Biochemist: The target is a lipoyl-binding domain-containing protein from Thermaceae.

Target sequence: MAKVSVVVPDVWGEDKSQEAVIVNWYYPEGAEVREGDLLAEGMLEKVTFEIRAPASGRLARILAPVDATVKAGHVVAEIETG

Starting minibinder: ESRIEIYKRLIRRILRMEGAEELFEEAVREMERVLREMGFSEADLDDPENRRRFFHRLLDAVFELIDRAQ

Predicted starting complex, target first:
Amino acid sequence: MAKVSVVVPDVWGEDKSQEAVIVNWYYPEGAEVREGDLLAEGMLEKVTFEIRAPASGRLARILAPVDATVKAGHVVAEIETG
Amino acid sequence: ESRIEIYKRLIRRILRMEGAEELFEEAVREMERVLREMGFSEADLDDPENRRRFFHRLLDAVFELIDRAQ
């Protein structure tokens, strides 16, 4: 059983120290998801950004729930493939 | 914790980041207005597409409130 990490995209400009927040999750733990599905949204300053599934599988864990503070590259969830 | 309480917590966080935490009660009323305009109960927010549409309208309303207060 393989795991794929879901990570926050680097939507930061030059100031990488700014913190973003997870504002929505669109699937619960255990849900089947397909590559490209909109899993969550974050907000950096006043702008939202999308977090999409990097692979198809089961959304096994949500590590950064709504209201969690995140930065570029943080692992927010795990998808189990196979 | 209910989805409404989670959104209230997000609202407070947004307001704090904007230096406008005194607007919290008004922002909660804006949230209630947005729900009424969309015809959404709390149960309607169980649908992910409804949550996405609601959140974006809410965010617009909150930043509009902040802009008017300045």
């Amino acid at each position: 059983m393989a795991k794929v990490s879901v990570v926050v995209p680097d939507v930061w400009g030059e100031d990488k120290s700014q913190e973003a927040v997870i504002v929505n999750w669109y699937y619960p733990e255990g849900a089947e998801v397909r590559e490209g599905d909109l899993l969550a949204e974050g907000m950096l300053e006043k702008v939202t950004f999308e977090i999409r599934a990097p692979a198809s599988g089961r959304l096994a864990r949500i590590l950064a729930p709504v209201d969690a503070t995140v930065k570029a590259g943080h692992v927010v969830a795990e998808i189990e493939t196979g | 914790e209910s989805r409404i309480e989670i959104y209230k917590r997000l609202i407070r966080r947004i307001l704090r980041m904007e230096g406008a935490e005194e607007l919290f009660e008004e922002a909660v009323r804006e949230m209630e207005r947005v729900l009424r305009e969309m015809g959404f109960s709390e149960a309607d927010l169980d649908d992910p597409e409804n949550r996405r549409r609601f959140f974006h309208r809410l965010l617009d309303a909150v930043f509009e409130l902040i802009d008017r207060a300045q």

Structural biologist: All the structures and binding outcomes here are computed predictions, not measurements.

Biochemist: What happens with lysine in place of the binder's Arg13 and leucine in place of Phe40?

Structural biologist: Predicted binding is stronger, and this mutant becomes the parent for further replacements. Lys13, in helix 1, keeps arginine's contact with target Val21 and its hydrogen bonds to Thr69 and the Asp67 backbone, but drops the Asp67 salt bridge. Binder Met17 now reaches target Val21. Loop position 40 has no lasting target contact either way, though neither replacement can be credited alone.

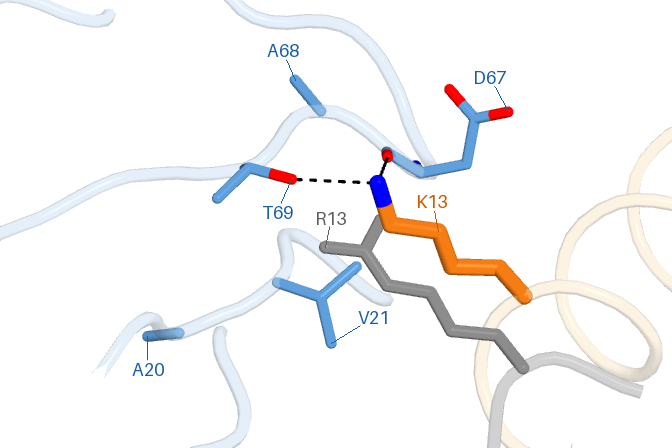
Lysine in place of Arg13 near target Val21, Asp67 and Thr69, with the old side chain gray, the new one orange and target residues blue. Throughout, dashed lines are the polar contacts of just the one model drawn; some don't hold up in repeat predictions, and the text doesn't count them.

Biochemist: And arginine in place of Lys13, with isoleucine in place of Leu59?

Structural biologist: That ranks worse. The salt bridge returns, and Ile59 in helix 4 still meets target Met43, but binder Met17 and Phe55 lose target Val21 and Asn24, respectively. An added salt bridge evidently doesn't guarantee a gain.

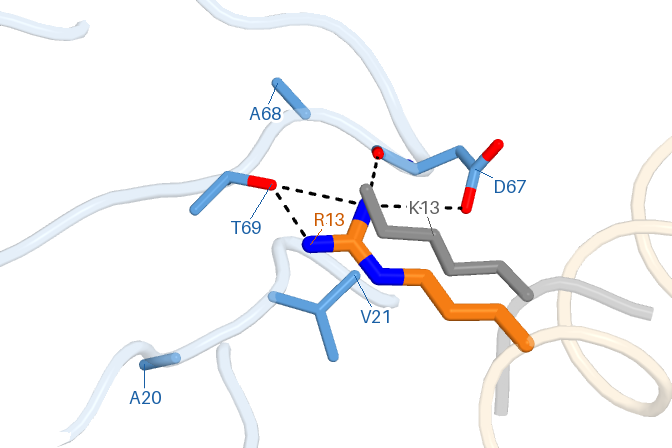
Arginine in place of Lys13, near target Val21, Asp67 and Thr69.

Biochemist: What about leucine in place of Ile6 and serine in place of Leu10?

Structural biologist: A large predicted loss, with no reliable placement on the target. In the parent's helix 1, Ile6 rests on target Val66, and Leu10 on Val23, Val66 and Asp67. Small, polar serine probably covers those valines poorly, though the other replacement may contribute.

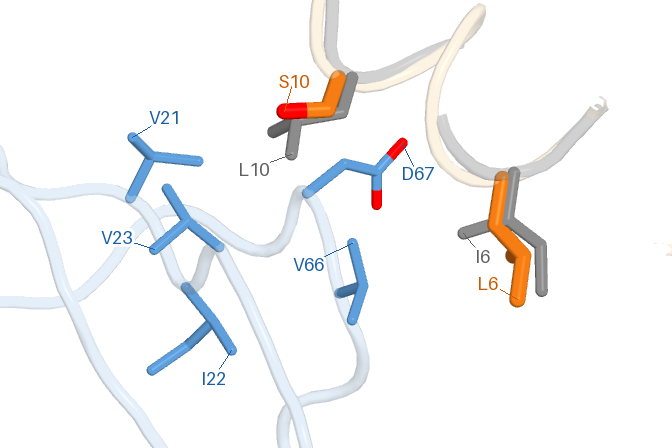
Serine in place of Leu10 and leucine in place of Ile6, overlaid on the parent's pose near target Val23, Val66 and Asp67.

Biochemist: Tryptophan in place of Tyr7, and valine in place of Ile14?

Structural biologist: This mutant is predicted to bind more weakly. Tyr7 hydrogen-bonds to target Asn24, whereas tryptophan only grazes Val23 and Asn24. Val14 keeps the contact with target Met43, but binder Phe55 loses Asn24, so a poorer fit around that asparagine may be responsible.

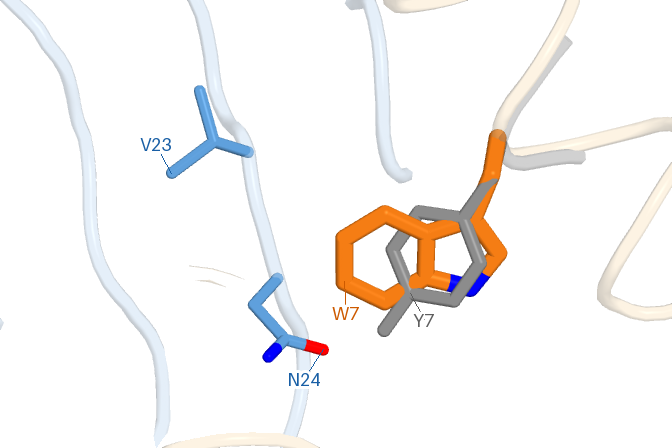
Tryptophan in place of Tyr7, beside target Val23 and Asn24.

Biochemist: How does arginine in place of Phe55 fare, with isoleucine in place of Leu59?

Structural biologist: It ranks far worse, and no dependable complex emerges. The parent's Phe55 lies against target Val23 and Asn24, and its Leu59 against Met43. Putting a charge on this largely nonpolar strand surface is plausibly costly.

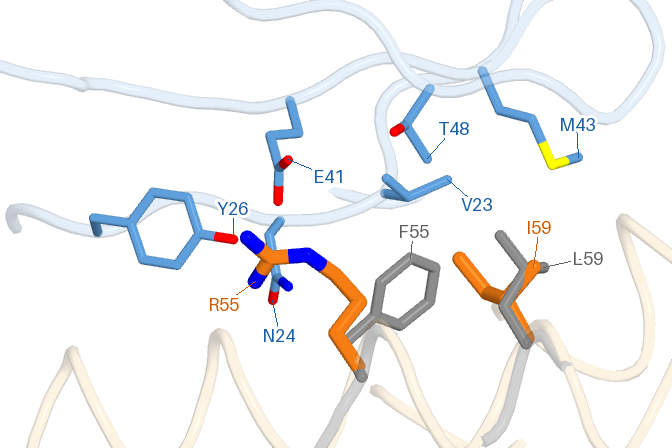
Arginine in place of Phe55 and isoleucine in place of Leu59, overlaid on the parent's pose near target Val23, Asn24 and Met43.

Biochemist: What about tyrosine in place of Arg3 and leucine in place of Phe63?

Structural biologist: A predicted gain, so both carry forward. Neither residue at position 3 holds a steady target contact. Leu63 keeps phenylalanine's contact with target Lys46 but loses Met43, and binder Arg9 stops packing against target Asp67 while retaining their salt bridge. The contacts don't explain this improvement.

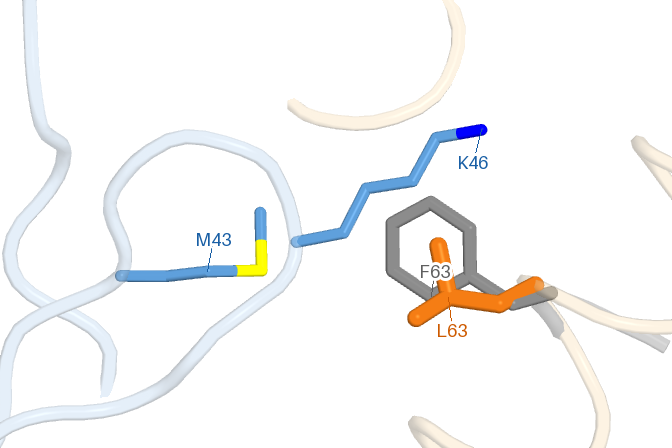
Leucine in place of Phe63, near target Met43 and Lys46.

Biochemist: Suppose we take histidine in place of Arg9, alanine in place of Glu18, threonine in place of Arg51 and phenylalanine in place of Arg52?

Structural biologist: Predicted binding is far weaker, and the binder's placement is uncertain. In the parent, Arg9 and Glu18 form salt bridges with target Asp67 and Lys46, Arg51 hydrogen-bonds to the target's Trp25 backbone, and Arg52 leans on its Tyr26. Removing so much polar pairing probably hurts, but the blame can't be divided.

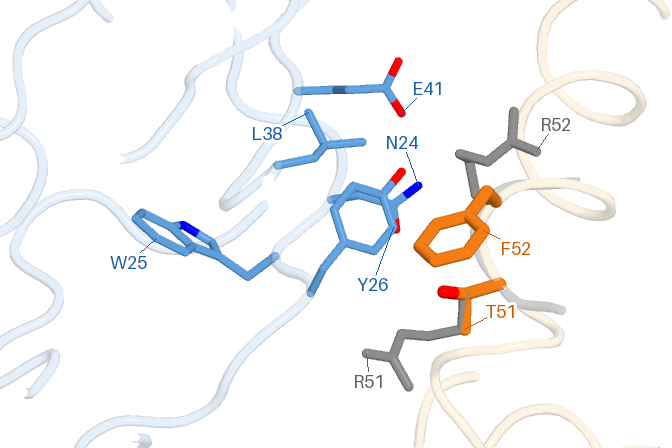
Phenylalanine in place of Arg52 and threonine in place of Arg51, overlaid on the parent's pose near target Trp25 and Tyr26.

Biochemist: Methionine in place of Lys13, and glutamine in place of Met17?

Structural biologist: The calculation strongly disfavors that pair. Met13 still touches target Val21, but its side chain cannot donate lysine's hydrogen bond to Thr69. Gln17 gives up Val21 and finds no steady partner in this mutant. Either loss could matter.

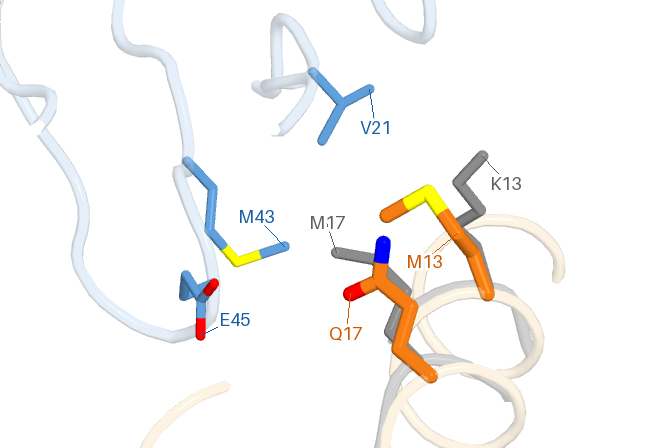
Methionine in place of Lys13 and glutamine in place of Met17 near target Val21, Met43 and Glu45, with the parent overlaid on the new pose.

Biochemist: And threonine in place of Met17, with tyrosine in place of Arg52?

Structural biologist: Predicted binding is weaker. Tyr52 reaches beyond target Tyr26 to Leu38 and Glu41, but helix 1 seems to loosen. Thr17 loses target Val21, Ile6 loses Val66, and Lys13 trades Val21 and Thr69 for a salt bridge with target Asp67.

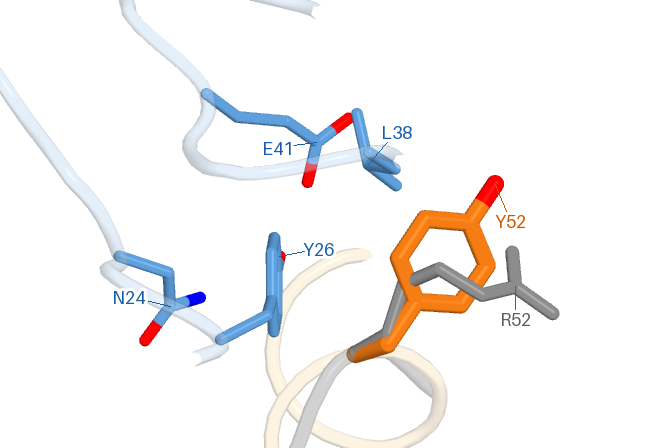
Tyrosine in place of Arg52, near target Tyr26, Leu38 and Glu41.

Biochemist: What if tyrosine in place of Arg52 comes with valine in place of Met17?

Structural biologist: That ranks far worse than the parent. Val17 meets target Glu45 instead of Val21, and Lys13 makes the same trade. Tyr52 touches target Tyr26 and Glu41, while binder Arg51 gains target Asn24. Only position 17 differs from the previous mutant, so valine appears less suitable than threonine here, perhaps because it is wholly nonpolar beside a glutamate.

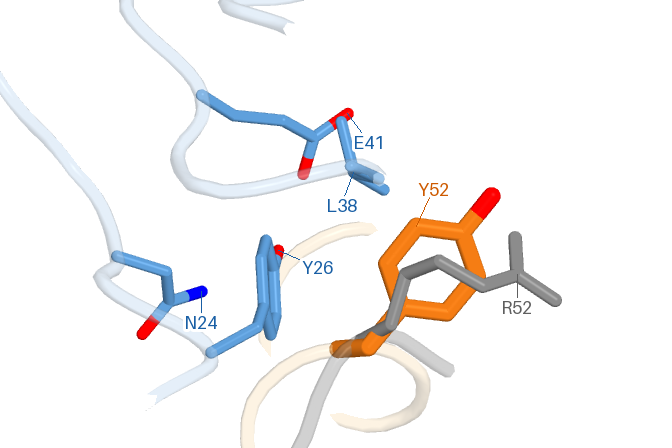
Tyrosine in place of Arg52, with target Asn24, Tyr26 and Glu41.

Biochemist: Leucine in place of Arg9, and phenylalanine in place of Met17?

Structural biologist: This is predicted to bind much more weakly. Leu9 merely brushes target Asp67 and cannot pair with its charge, while Phe17 sits against target Glu45 rather than Val21. A new salt bridge from Lys13 to target Asp67 apparently doesn't compensate.

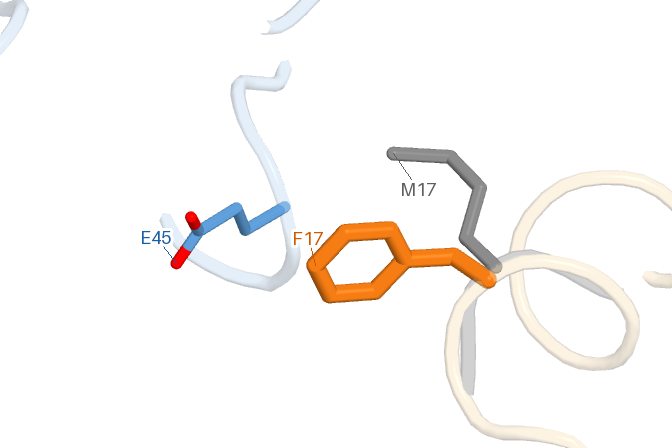
Phenylalanine in place of Met17 near target Glu45, with the parent overlaid on the new pose.

Biochemist: How about glutamine in place of Arg51 and tryptophan in place of Arg52?

Structural biologist: A large predicted loss. The shorter Gln51 misses the hydrogen bond to the target's Trp25 backbone. Trp52 stays on target Tyr26, but binder Pro48 and His56 lose target Tyr26 and Thr48, respectively. Although Arg9 regains packing against target Asp67, helix 4 seems less well seated.

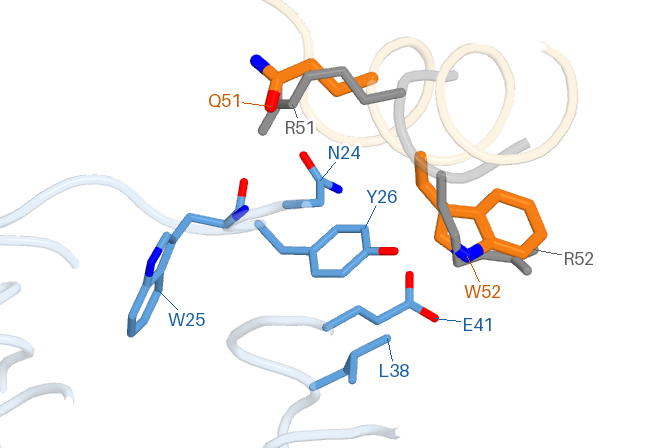
Tryptophan in place of Arg52 and glutamine in place of Arg51, near target Asn24, Trp25 and Tyr26.

Biochemist: What about valine in place of Ile4, glutamine in place of Met17, alanine in place of Leu59 and phenylalanine in place of Leu63?

Structural biologist: This mutant is predicted to bind more tightly and becomes the parent. Gln17 exchanges packing against target Val21 for a hydrogen bond to the Glu19 backbone. Ala59 leaves target Met43, which Phe63 now covers along with Lys46, and Val4 stays off the interface. Binder Tyr7 shifts its hydrogen bond from target Asn24 to the Val23 backbone and touches Val66. Leu10 gains target Val21, while Lys13 loses Val21 and Thr69. Glutamine at 17 also appeared in a disfavored mutant, so its value probably depends on the accompanying residues.

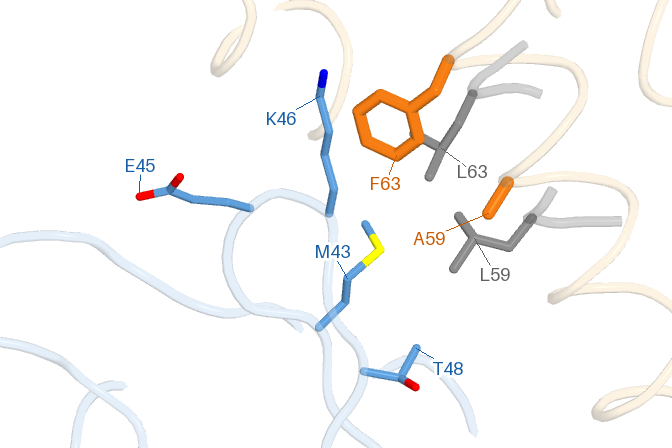
Phenylalanine in place of Leu63 and alanine in place of Leu59, near target Met43 and Lys46.

Biochemist: Leucine in place of Phe55, with arginine in place of Phe63?

Structural biologist: Predicted binding is far weaker. Both phenylalanines cover target Met43, and neither replacement does. Leu55 lies on target Val23 and Asn24, while Arg63 scarcely reaches Lys46, whose like charge may repel it. Binder Tyr7 and Leu10 also lose target Val66 and Asp67, respectively.

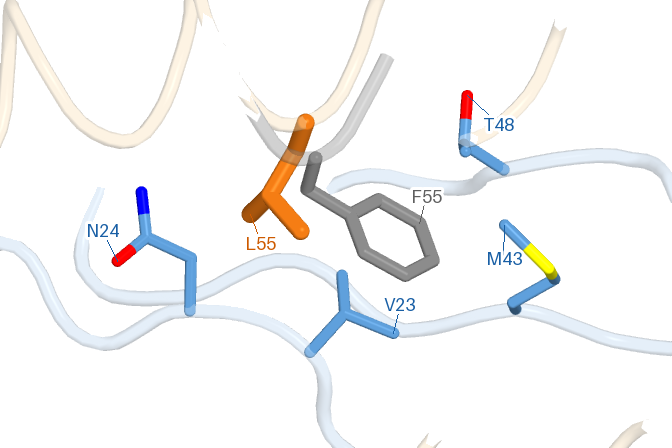
Leucine in place of Phe55, near target Val23, Asn24 and Met43.

Biochemist: And arginine in place of Tyr3, with tyrosine in place of His56?

Structural biologist: It ranks worse. Tyr56 hydrogen-bonds to target Glu41 and Thr48, which histidine only skims, and binder Lys13 and Arg52 gain polar contacts too. However, position 3 loses its faint touch on target Val66, Tyr7 loses the target's Val23 backbone and Val66, and Gln17 loses its Glu19 bond. Those helix 1 losses may outweigh the gains.

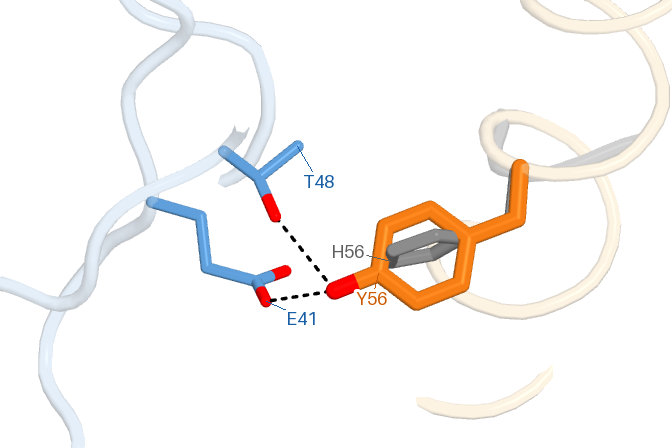
Tyrosine in place of His56, beside target Glu41 and Thr48.

Biochemist: What of tyrosine in place of Leu10, tyrosine in place of Arg52, leucine in place of Phe63 and glutamine in place of the binder's own Asp67?

Structural biologist: The calculation heavily disfavors it and finds no trustworthy arrangement. Leu10 fits among target Val21, Val23 and Asp67, where tyrosine may be too bulky. The mutant also removes Arg52, which bonds to target Tyr26 and Glu41, and Phe63, which covers Met43 and Lys46. Binder Asp67 hardly meets target Lys46. No single cause is isolated.

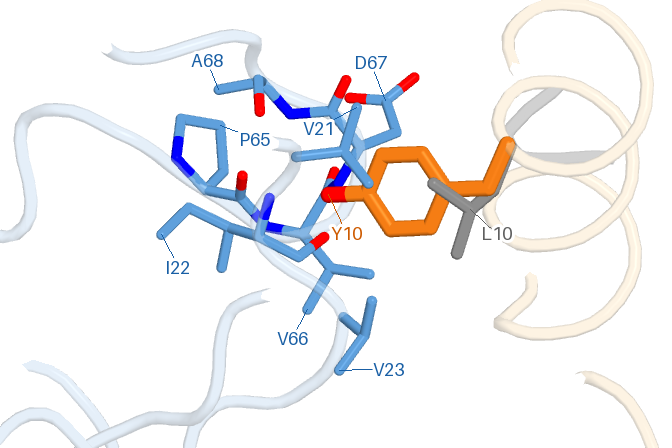
Tyrosine in place of Leu10, overlaid on the parent's pose near target Val21, Val23 and Asp67.

Biochemist: And leucine in place of Ile14, leucine in place of Glu18, lysine in place of Arg51 and methionine in place of Phe63?

Structural biologist: A predicted loss. Leu14 adds target Val21 to Met43, Leu18 settles against Lys46, and Lys51 keeps the Trp25 backbone bond but not the one to Asn24. Met63 loses target Met43. Binder Tyr7 returns to target Asn24 from Val23 and Val66, and Leu10 loses Val21, while Lys13 regains Val21 and Thr69. Such mixed changes offer no clear explanation.

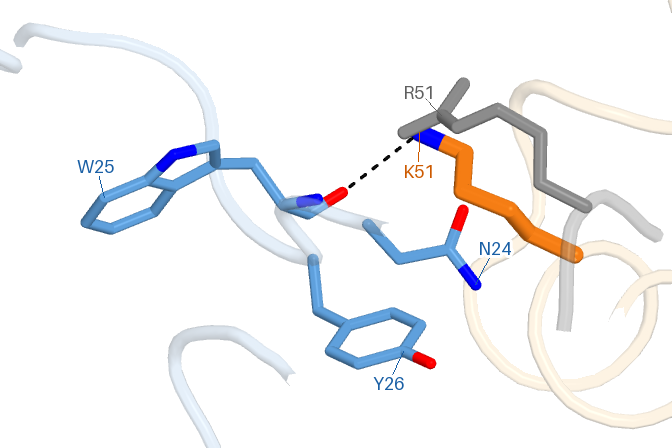
Lysine in place of Arg51, near target Asn24, Trp25 and Tyr26.

Biochemist: Which design ranks best overall?

Structural biologist: The current parent, which ranks far better than the start and has a confidently predicted interface. It carries Tyr3, Val4, Lys13, Gln17, Leu40 and Ala59, with Phe63 restored.

Its sequence: ESYVEIYKRLIRKILRQEGAEELFEEAVREMERVLREMGLSEADLDDPENRRRFFHRLADAVFELIDRAQ

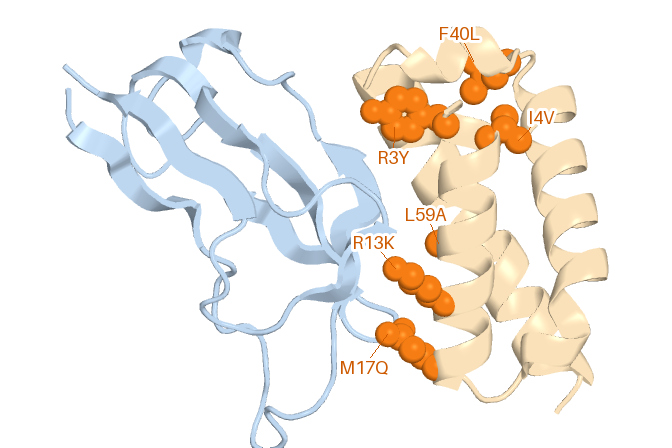
The whole final complex, with the target pale blue, the binder pale orange and side chains that differ from the start as orange spheres.

Biochemist: So what does this target want from a binder?

Structural biologist: The predictions favor nonpolar coverage of target Val21, Val23, Met43 and Val66, supplied by Ile6, Tyr7, Leu10 and Ile14 in helix 1 and by Phe55 and Phe63 in helix 4. With those rings present, position 59 can be small.

Around that patch they favor polar side chains with reach. Binder Arg9 and Arg52 pair with target Asp67 and Glu41, while Tyr7, Lys13, Gln17 and Arg51 hydrogen-bond to the target backbone at Val23, Asp67, Glu19 and Trp25, respectively. Binder Pro48 and Arg52 cover target Tyr26.

They disfavor mutants with serine or tyrosine at 10, arginine at 55 or 63, aromatics at 52, or no arginine at 9 or 51. Because the replacements come in groups, these preferences are inferences, but the predictions repeatedly disfavor new contacts that come at the expense of established ones.